Student: The target is a DUF3077 domain-containing protein from Pseudomonas, and the site is a mostly helical patch of its surface. The binder is an antibody Fv.

Target: MIKIVPDPPRPLIHTPYFSIHSDISPHDALTQARELIRAVAQTLDEHCCAHAGEPGLSRLAHTAQAAESAAILLQHASERMSAEGEIA

Starting design: VH: EVQLVQSGAEVKKPGASVKVSCKASGYTFTKYNIHWVRQAPGQGLEWIGGISPSSGLAYYRRKFQGRVTMTADTSTSTVYMELSSLRSEDTAVYYCARLEYNRDTGTRWFSYWGQGTLVTVSS VL: DVQVTQSPSSLSASVGDRVTITCRSSQSNSDSYGGNGASWYLHKPGKAPQLLIYDASTRASGVPDRFSGSGSGTDFTLTISSLQPEDFATYYCLQFIDFDFTFGQGTKVEIK

This is the structural model for those sequences.
Amino acid sequence: MIKIVPDPPRPLIHTPYFSIHSDISPHDALTQARELIRAVAQTLDEHCCAHAGEPGLSRLAHTAQAAESAAILLQHASERMSAEGEIA
Amino acid sequence: EVQLVQSGAEVKKPGASVKVSCKASGYTFTKYNIHWVRQAPGQGLEWIGGISPSSGLAYYRRKFQGRVTMTADTSTSTVYMELSSLRSEDTAVYYCARLEYNRDTGTRWFSYWGQGTLVTVSS
Amino acid sequence: DVQVTQSPSSLSASVGDRVTITCRSSQSNSDSYGGNGASWYLHKPGKAPQLLIYDASTRASGVPDRFSGSGSGTDFTLTISSLQPEDFATYYCLQFIDFDFTFGQGTKVEIK
Repeated sequence: MIKIVPDPPRPLIHTPYFSIHSDISPHDALTQARELIRAVAQTLDEHCCAHAGEPGLSRLAHTAQAAESAAILLQHASERMSAEGEIA
Repeated sequence: EVQLVQSGAEVKKPGASVKVSCKASGYTFTKYNIHWVRQAPGQGLEWIGGISPSSGLAYYRRKFQGRVTMTADTSTSTVYMELSSLRSEDTAVYYCARLEYNRDTGTRWFSYWGQGTLVTVSS
Repeated sequence: DVQVTQSPSSLSASVGDRVTITCRSSQSNSDSYGGNGASWYLHKPGKAPQLLIYDASTRASGVPDRFSGSGSGTDFTLTISSLQPEDFATYYCLQFIDFDFTFGQGTKVEIK
């Protein structure tokens, strides 16, 4: 008569363009974060290409570089997490 | 296999416009930018600009700003380059090329090229 | 404006010769953003350019090991250790500096 149903995952991140639920694995969360920051870096880089030679571009270029560095760190963390899980 | 296939040769009068297409296949079209490079007779290679198919943002070398427009159609995996107000010195072979980008080092190069499109501007 | 100068602009050589081409930009990047490397292309009339070397020294897939690249900063070198009949072509270097792609003027390698 009464059945026990696990609670559904709830939204963790929800925007008009993007939704992630609370049951996301740590590995998948790092992968999604990497993809997001790569998109930010790519957008900044393309803006810099379109505005080459204009004043003030140095700060945006450095911001793009920081975003690329963050993407590298996220990839590293994701790979370390997979290797540790495989050992276990 | 990655392929970039361009539209055929064009003959134009000075003051006209030309639109060259570059159809991509063999890869995810929106993951790579497409750039355009030309070679006038007896001259070297000259970079014109590029476009991001994912965002639609185009960027042009300053010399071409105001005369060139690049667009992408993701439904056909095709990039277009339109050059307006043609002059005789715009006579060249126009190439599309896929941009490669090593994000770890920031280095960029062109691995895959279209076959070229001859545009002749003559009165 | 960035200038990229190849040297020599032309040369005559025989099959089996060692050929060295240099590529120098007039400036480096204004910021540390952007790559440290040249790419090298082979170009024959009626054909699309063909990538030989990227990241200064990495051979593209299918490129014979007689082609090697070296250099850093603003100065890069392409070496063909033993010239073959199919290597008679024009060679271009490419540098990306301050969000702009600049090709060298080209080096025409002709049969002696």

How should I read the comparisons?

Tutor: Every structure and every effect on binding here comes from computer modelling, with nothing measured. Each variant is compared with the reference, the best design so far. H: and L: mark the binder's heavy and light chains, each numbered sequentially, and residues without a prefix belong to the target.

Student: In CDR-H2, H:Ser52 hydrogen-bonds to the target's Glu46. What happens with H:Ser52 to Arg?

Tutor: It is predicted to bind worse, and no reliable pose emerges. Arginine complements glutamate in charge, but it may be too long for a place where serine already reaches its partner.

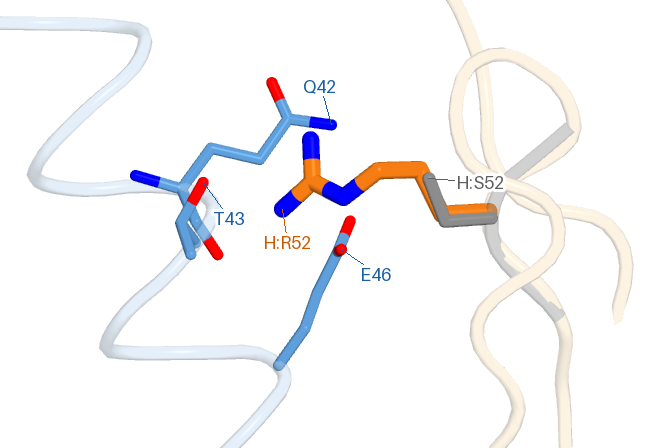
H:Ser52 to Arg near Gln42, Thr43 and Glu46, with the old side chain gray, the new one orange and target residues blue. Only one of the repeated predictions is pictured each time, with dashes for its possible hydrogen bonds; the text follows the consensus of the predictions, so the two can differ.

Student: H:Arg103 in CDR-H3 lies against Glu68 and forms a salt bridge with it, but is also near the positive Arg38. How about H:Arg103 to Tyr?

Tutor: That ranks worse, and its placement is uncertain. Losing the salt bridge probably costs more than easing the repulsion gains.

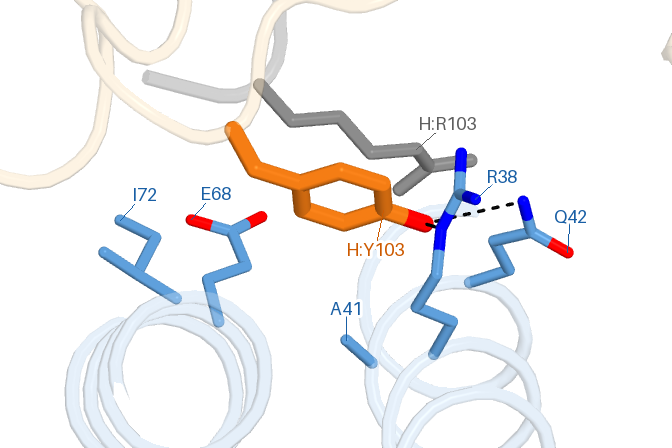
H:Arg103 to Tyr, with Arg38, Glu68 and Ile72.

Student: In CDR-L3, L:Phe99 rests against Cys48, Cys49 and Ala61. What does L:Phe99 to Leu do?

Tutor: The variant scores below the reference, which remains the starting design. Its contacts can't be read with confidence, but leucine may cover this nonpolar patch less well than a broad, flat ring.

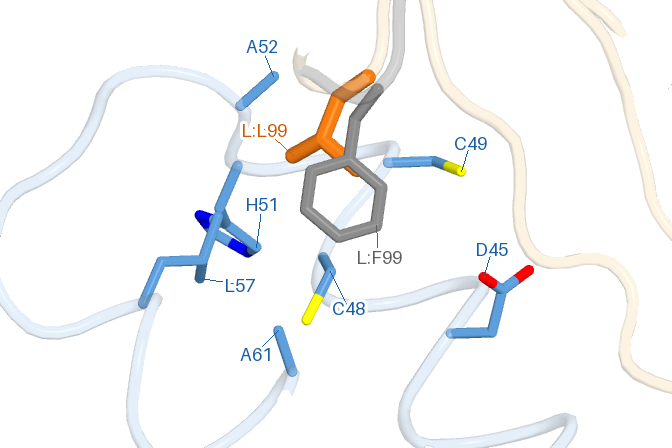
L:Phe99 to Leu among Asp45, Cys48, Cys49 and Ala61.

Student: H:Asp104 in CDR-H3 only grazes Ile72. And H:Asp104 to Leu?

Tutor: This mutation is predicted to improve binding, so it enters the reference. Leucine packs against Ile72, whose hydrocarbon side chain likely suits it better than a carboxylate. Elsewhere, H:Arg62 gains a hydrogen bond to the backbone of Ala52.

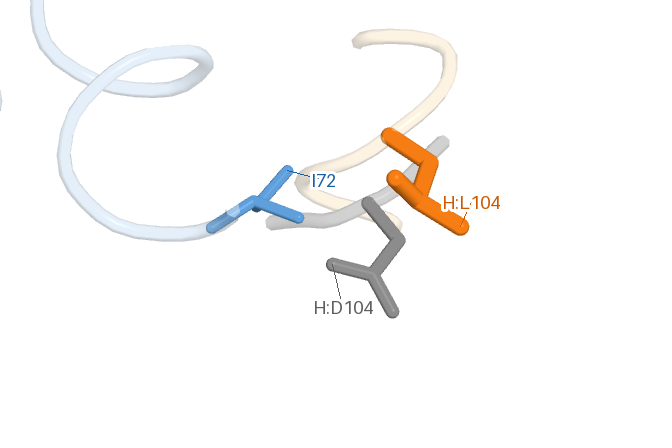
H:Asp104 to Leu beside Ile72.

Student: Back at the serine that bonds to Glu46, how does H:Ser52 to Lys fare?

Tutor: It ranks far worse, with no dependable pose. Both long, positive side chains fall short here, suggesting that fit matters more than opposite charge. Serine stays.

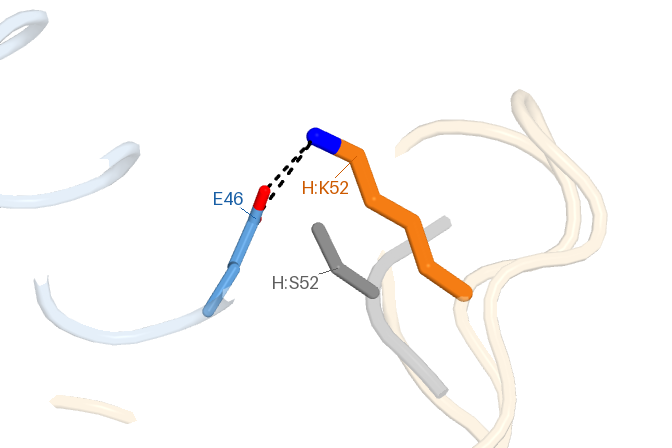
H:Ser52 to Lys beside Glu46.

Student: With H:Leu104 now against Ile72, what about H:Leu104 to Tyr?

Tutor: The two score about the same, so leucine is kept. Tyrosine also meets Ile72, and either side chain presumably offers enough nonpolar surface. H:Leu57 gains contact with Ala50, while H:Arg62 loses its bond to Ala52.

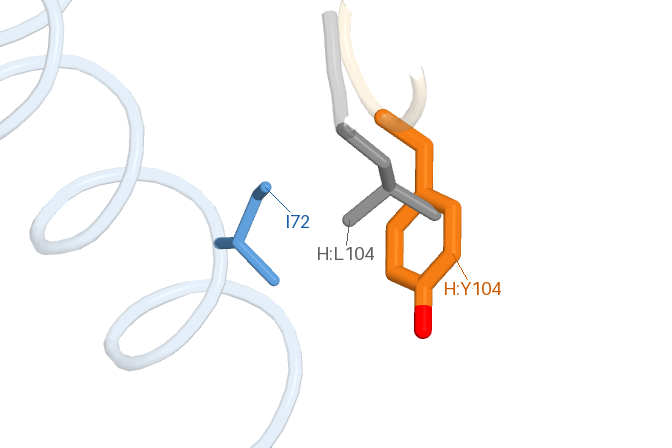
H:Leu104 to Tyr next to Ile72.

Student: What does L:Phe99 to Tyr do at the patch of Cys48, Cys49 and Ala61?

Tutor: This variant is predicted to bind more tightly and becomes the reference. The ring keeps those contacts and adds a hydrogen bond to Asp45. Tyrosine differs from phenylalanine only by a hydroxyl, so that bond is the likely reason.

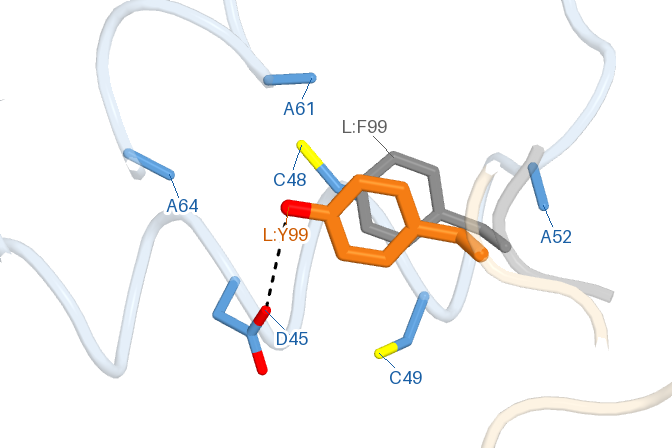
L:Phe99 to Tyr, with Asp45, Cys48, Cys49 and Ala61.

Student: In this reference, H:Leu104 only brushes Ile72. What comes of H:Leu104 to Val?

Tutor: Predicted binding is essentially unchanged, and leucine remains. Valine touches Ile72 just as lightly. Since tyrosine is also tolerated, replacing aspartate with something hydrophobic may matter more than exact shape.

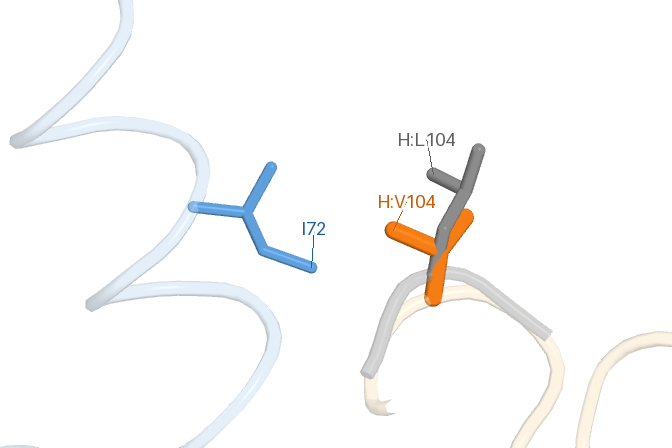
H:Leu104 to Val near Ile72.

Student: L:Asp31 in CDR-L1 currently sits against Ala61. How does L:Asp31 to Asn compare?

Tutor: It ranks about level and isn't carried forward. Asparagine contacts His62 instead, and the negative charge appears dispensable.

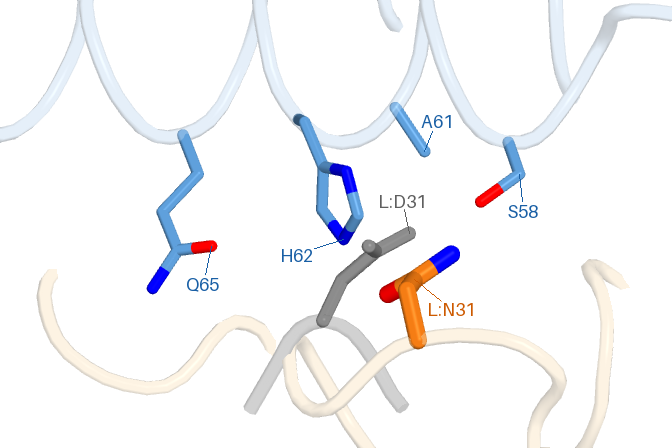
L:Asp31 to Asn, with Ser58, Ala61, His62 and Gln65.

Student: Nearby, L:Tyr33 leans on Gln65. What about L:Tyr33 to Thr?

Tutor: There is little predicted difference, so tyrosine stays. Threonine lies against Ala61, His62 and Gln65, which suggests that this loop can meet the helix without a large ring.

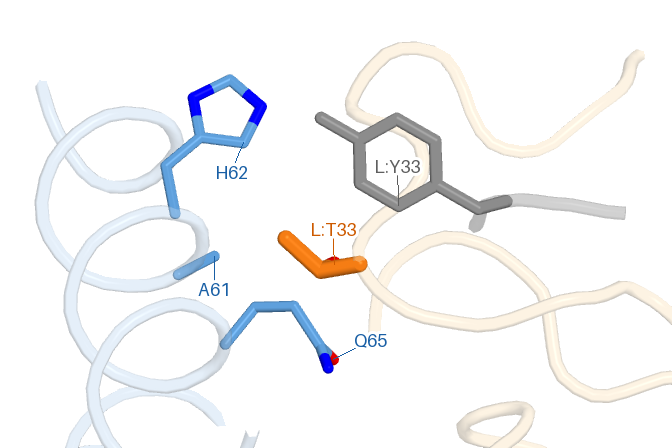
L:Tyr33 to Thr beside Ala61, His62 and Gln65.

Student: L:Tyr99 bonds to Asp45 and covers Cys48, Cys49 and Ala61. What follows from L:Tyr99 to Ala?

Tutor: The variant is predicted to bind far more weakly and can't be placed reliably. A methyl group can supply neither the hydroxyl's bond nor the ring's surface, which probably explains the drop.

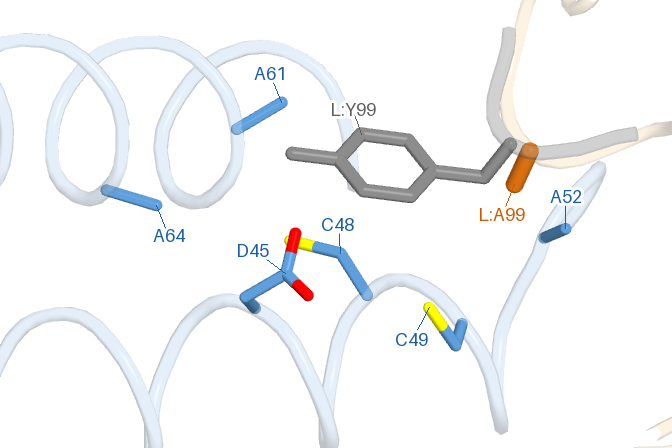
L:Tyr99 to Ala among Asp45, Cys48, Cys49 and Ala61.

Student: Returning to the aspartate against Ala61, what does L:Asp31 to Glu give?

Tutor: It scores on a par with the reference, which stands. The longer side chain contacts Ser58. As with asparagine, the partner shifts to little effect, so this position seems tolerant of similar polar residues.

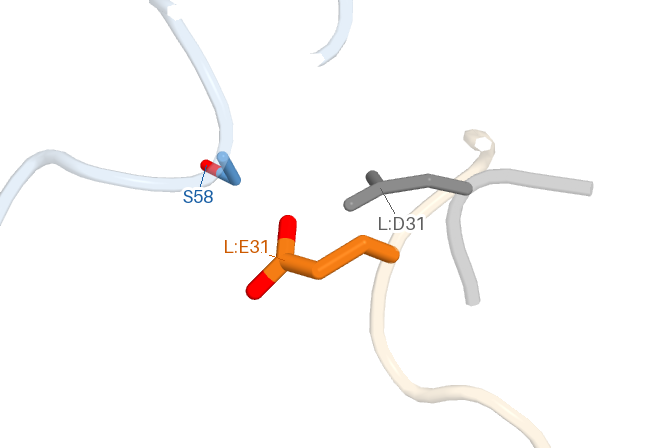
L:Asp31 to Glu next to Ser58.

Student: L:Asp100 in CDR-L3 has no consistent contact with the target. How about L:Asp100 to Ile?

Tutor: That ranks better and is the new reference. Isoleucine reaches Ala52 in a target loop, plausibly giving its methyl group a nonpolar partner. Other contacts shift too. Hydrogen bonds appear from the H:Arg103 backbone and L:Tyr33 to Gln65, and from the L:Asp31 backbone to Ser58. Meanwhile H:Ser52 loses its bond to Glu46, and H:Tyr59 leaves Ala50. The gain may therefore partly reflect a resettling of the interface.

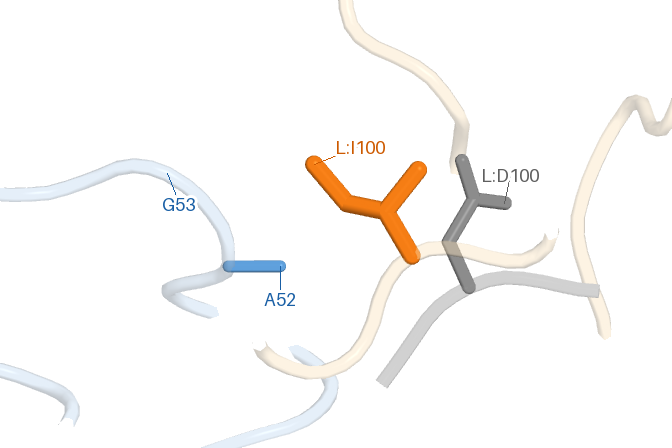
L:Asp100 to Ile, with Ala52 and Gly53.

Student: H:Thr105 in CDR-H3 hardly reaches Gln65. What happens with H:Thr105 to Tyr?

Tutor: The ranking is much the same, and threonine is retained. Tyrosine makes equally faint contact with Gln65, so its extra bulk apparently finds nothing to rest on.

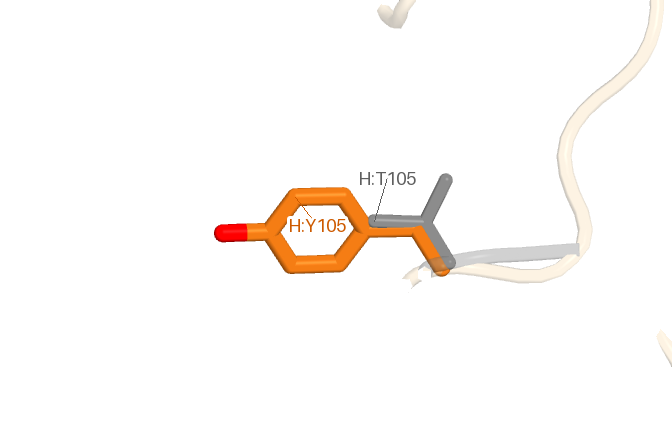
H:Thr105 to Tyr, with no target residue near enough to draw.

Student: L:Tyr99 now lies against Asp45 as well as bonding to it, and still covers Cys48, Cys49 and Ala61. And L:Tyr99 to Met?

Tutor: It scores far below the reference, without a trustworthy pose. Methionine is sizeable and hydrophobic but has no ring or hydroxyl, so nonpolar bulk alone seems insufficient.

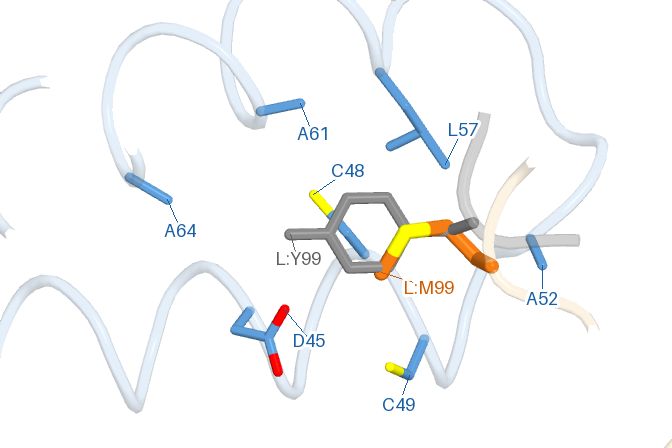
L:Tyr99 to Met, with Asp45, Cys48, Cys49 and Ala61.

Student: From those same contacts, what does L:Tyr99 to His do?

Tutor: The mutation is predicted to impair binding, so tyrosine stays. Histidine keeps Cys48 and Cys49 but loses Asp45 and Ala61, perhaps because its smaller ring can't span the patch. The recently gained bonds to Gln65 and Ser58 also go, while H:Ser52 regains Glu46 and H:Tyr59 regains Ala50.

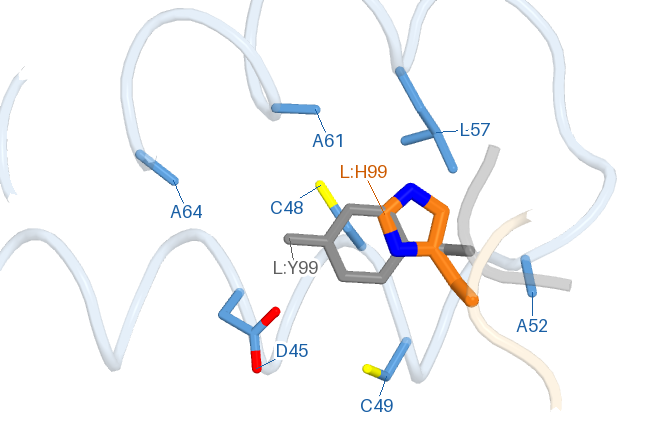
L:Tyr99 to His among Asp45, Cys48, Cys49 and Ala61.

Student: What about H:Thr105 to Ser, where threonine just skims Gln65?

Tutor: Predicted binding hardly moves, and the reference stands. Serine also only skims Gln65, so this side chain probably contributes little.

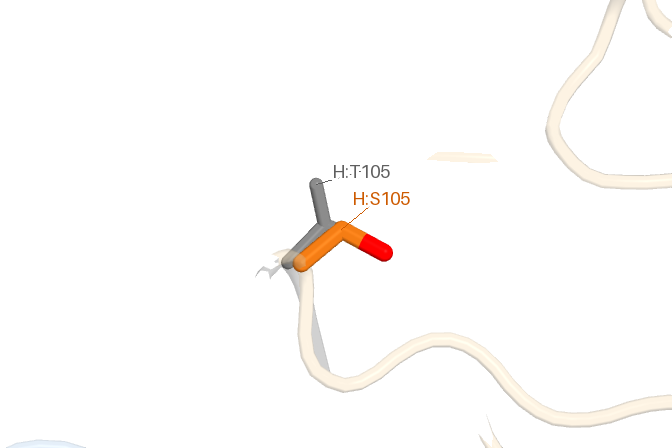
H:Thr105 to Ser, with no target residue within drawing range.

Student: Which design ranks best overall?

Tutor: The one combining H:Asp104 to Leu, L:Phe99 to Tyr and L:Asp100 to Ile. It is predicted to bind far better than the start, though confidence in its modelled interface is moderate.

Final design: VH: EVQLVQSGAEVKKPGASVKVSCKASGYTFTKYNIHWVRQAPGQGLEWIGGISPSSGLAYYRRKFQGRVTMTADTSTSTVYMELSSLRSEDTAVYYCARLEYNRLTGTRWFSYWGQGTLVTVSS VL: DVQVTQSPSSLSASVGDRVTITCRSSQSNSDSYGGNGASWYLHKPGKAPQLLIYDASTRASGVPDRFSGSGSGTDFTLTISSLQPEDFATYYCLQFIDYIFTFGQGTKVEIK

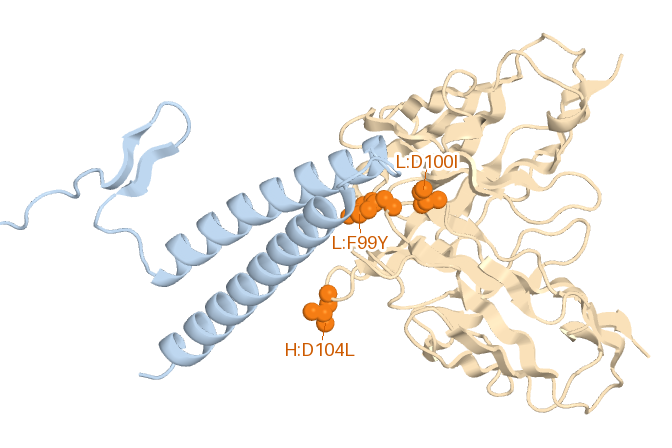
The whole final complex, with the target pale blue, the binder pale orange and side chains that differ from the start as orange spheres.

Student: So what does this target want from a binder?

Tutor: The predictions favor L:Tyr99, with its ring over Cys48, Cys49 and Ala61 and its hydroxyl bonded to Asp45. They also prefer hydrophobic side chains to aspartate where H:Leu104 meets Ile72 and L:Ile100 meets Ala52. The target's acidic residues take salt bridges, from H:Arg103 to Glu68 and from H:Arg108 to Asp45, and a hydrogen bond from H:Ser55 to Glu46, though no variant tests H:Arg108 or H:Ser55.

L:Asp31, L:Tyr33 and H:Thr105 tolerate the mutations tried. The predictions argue against long, positive side chains in place of H:Ser52, trading H:Arg103 for tyrosine, and a smaller ring or nonaromatic side chain in place of L:Tyr99.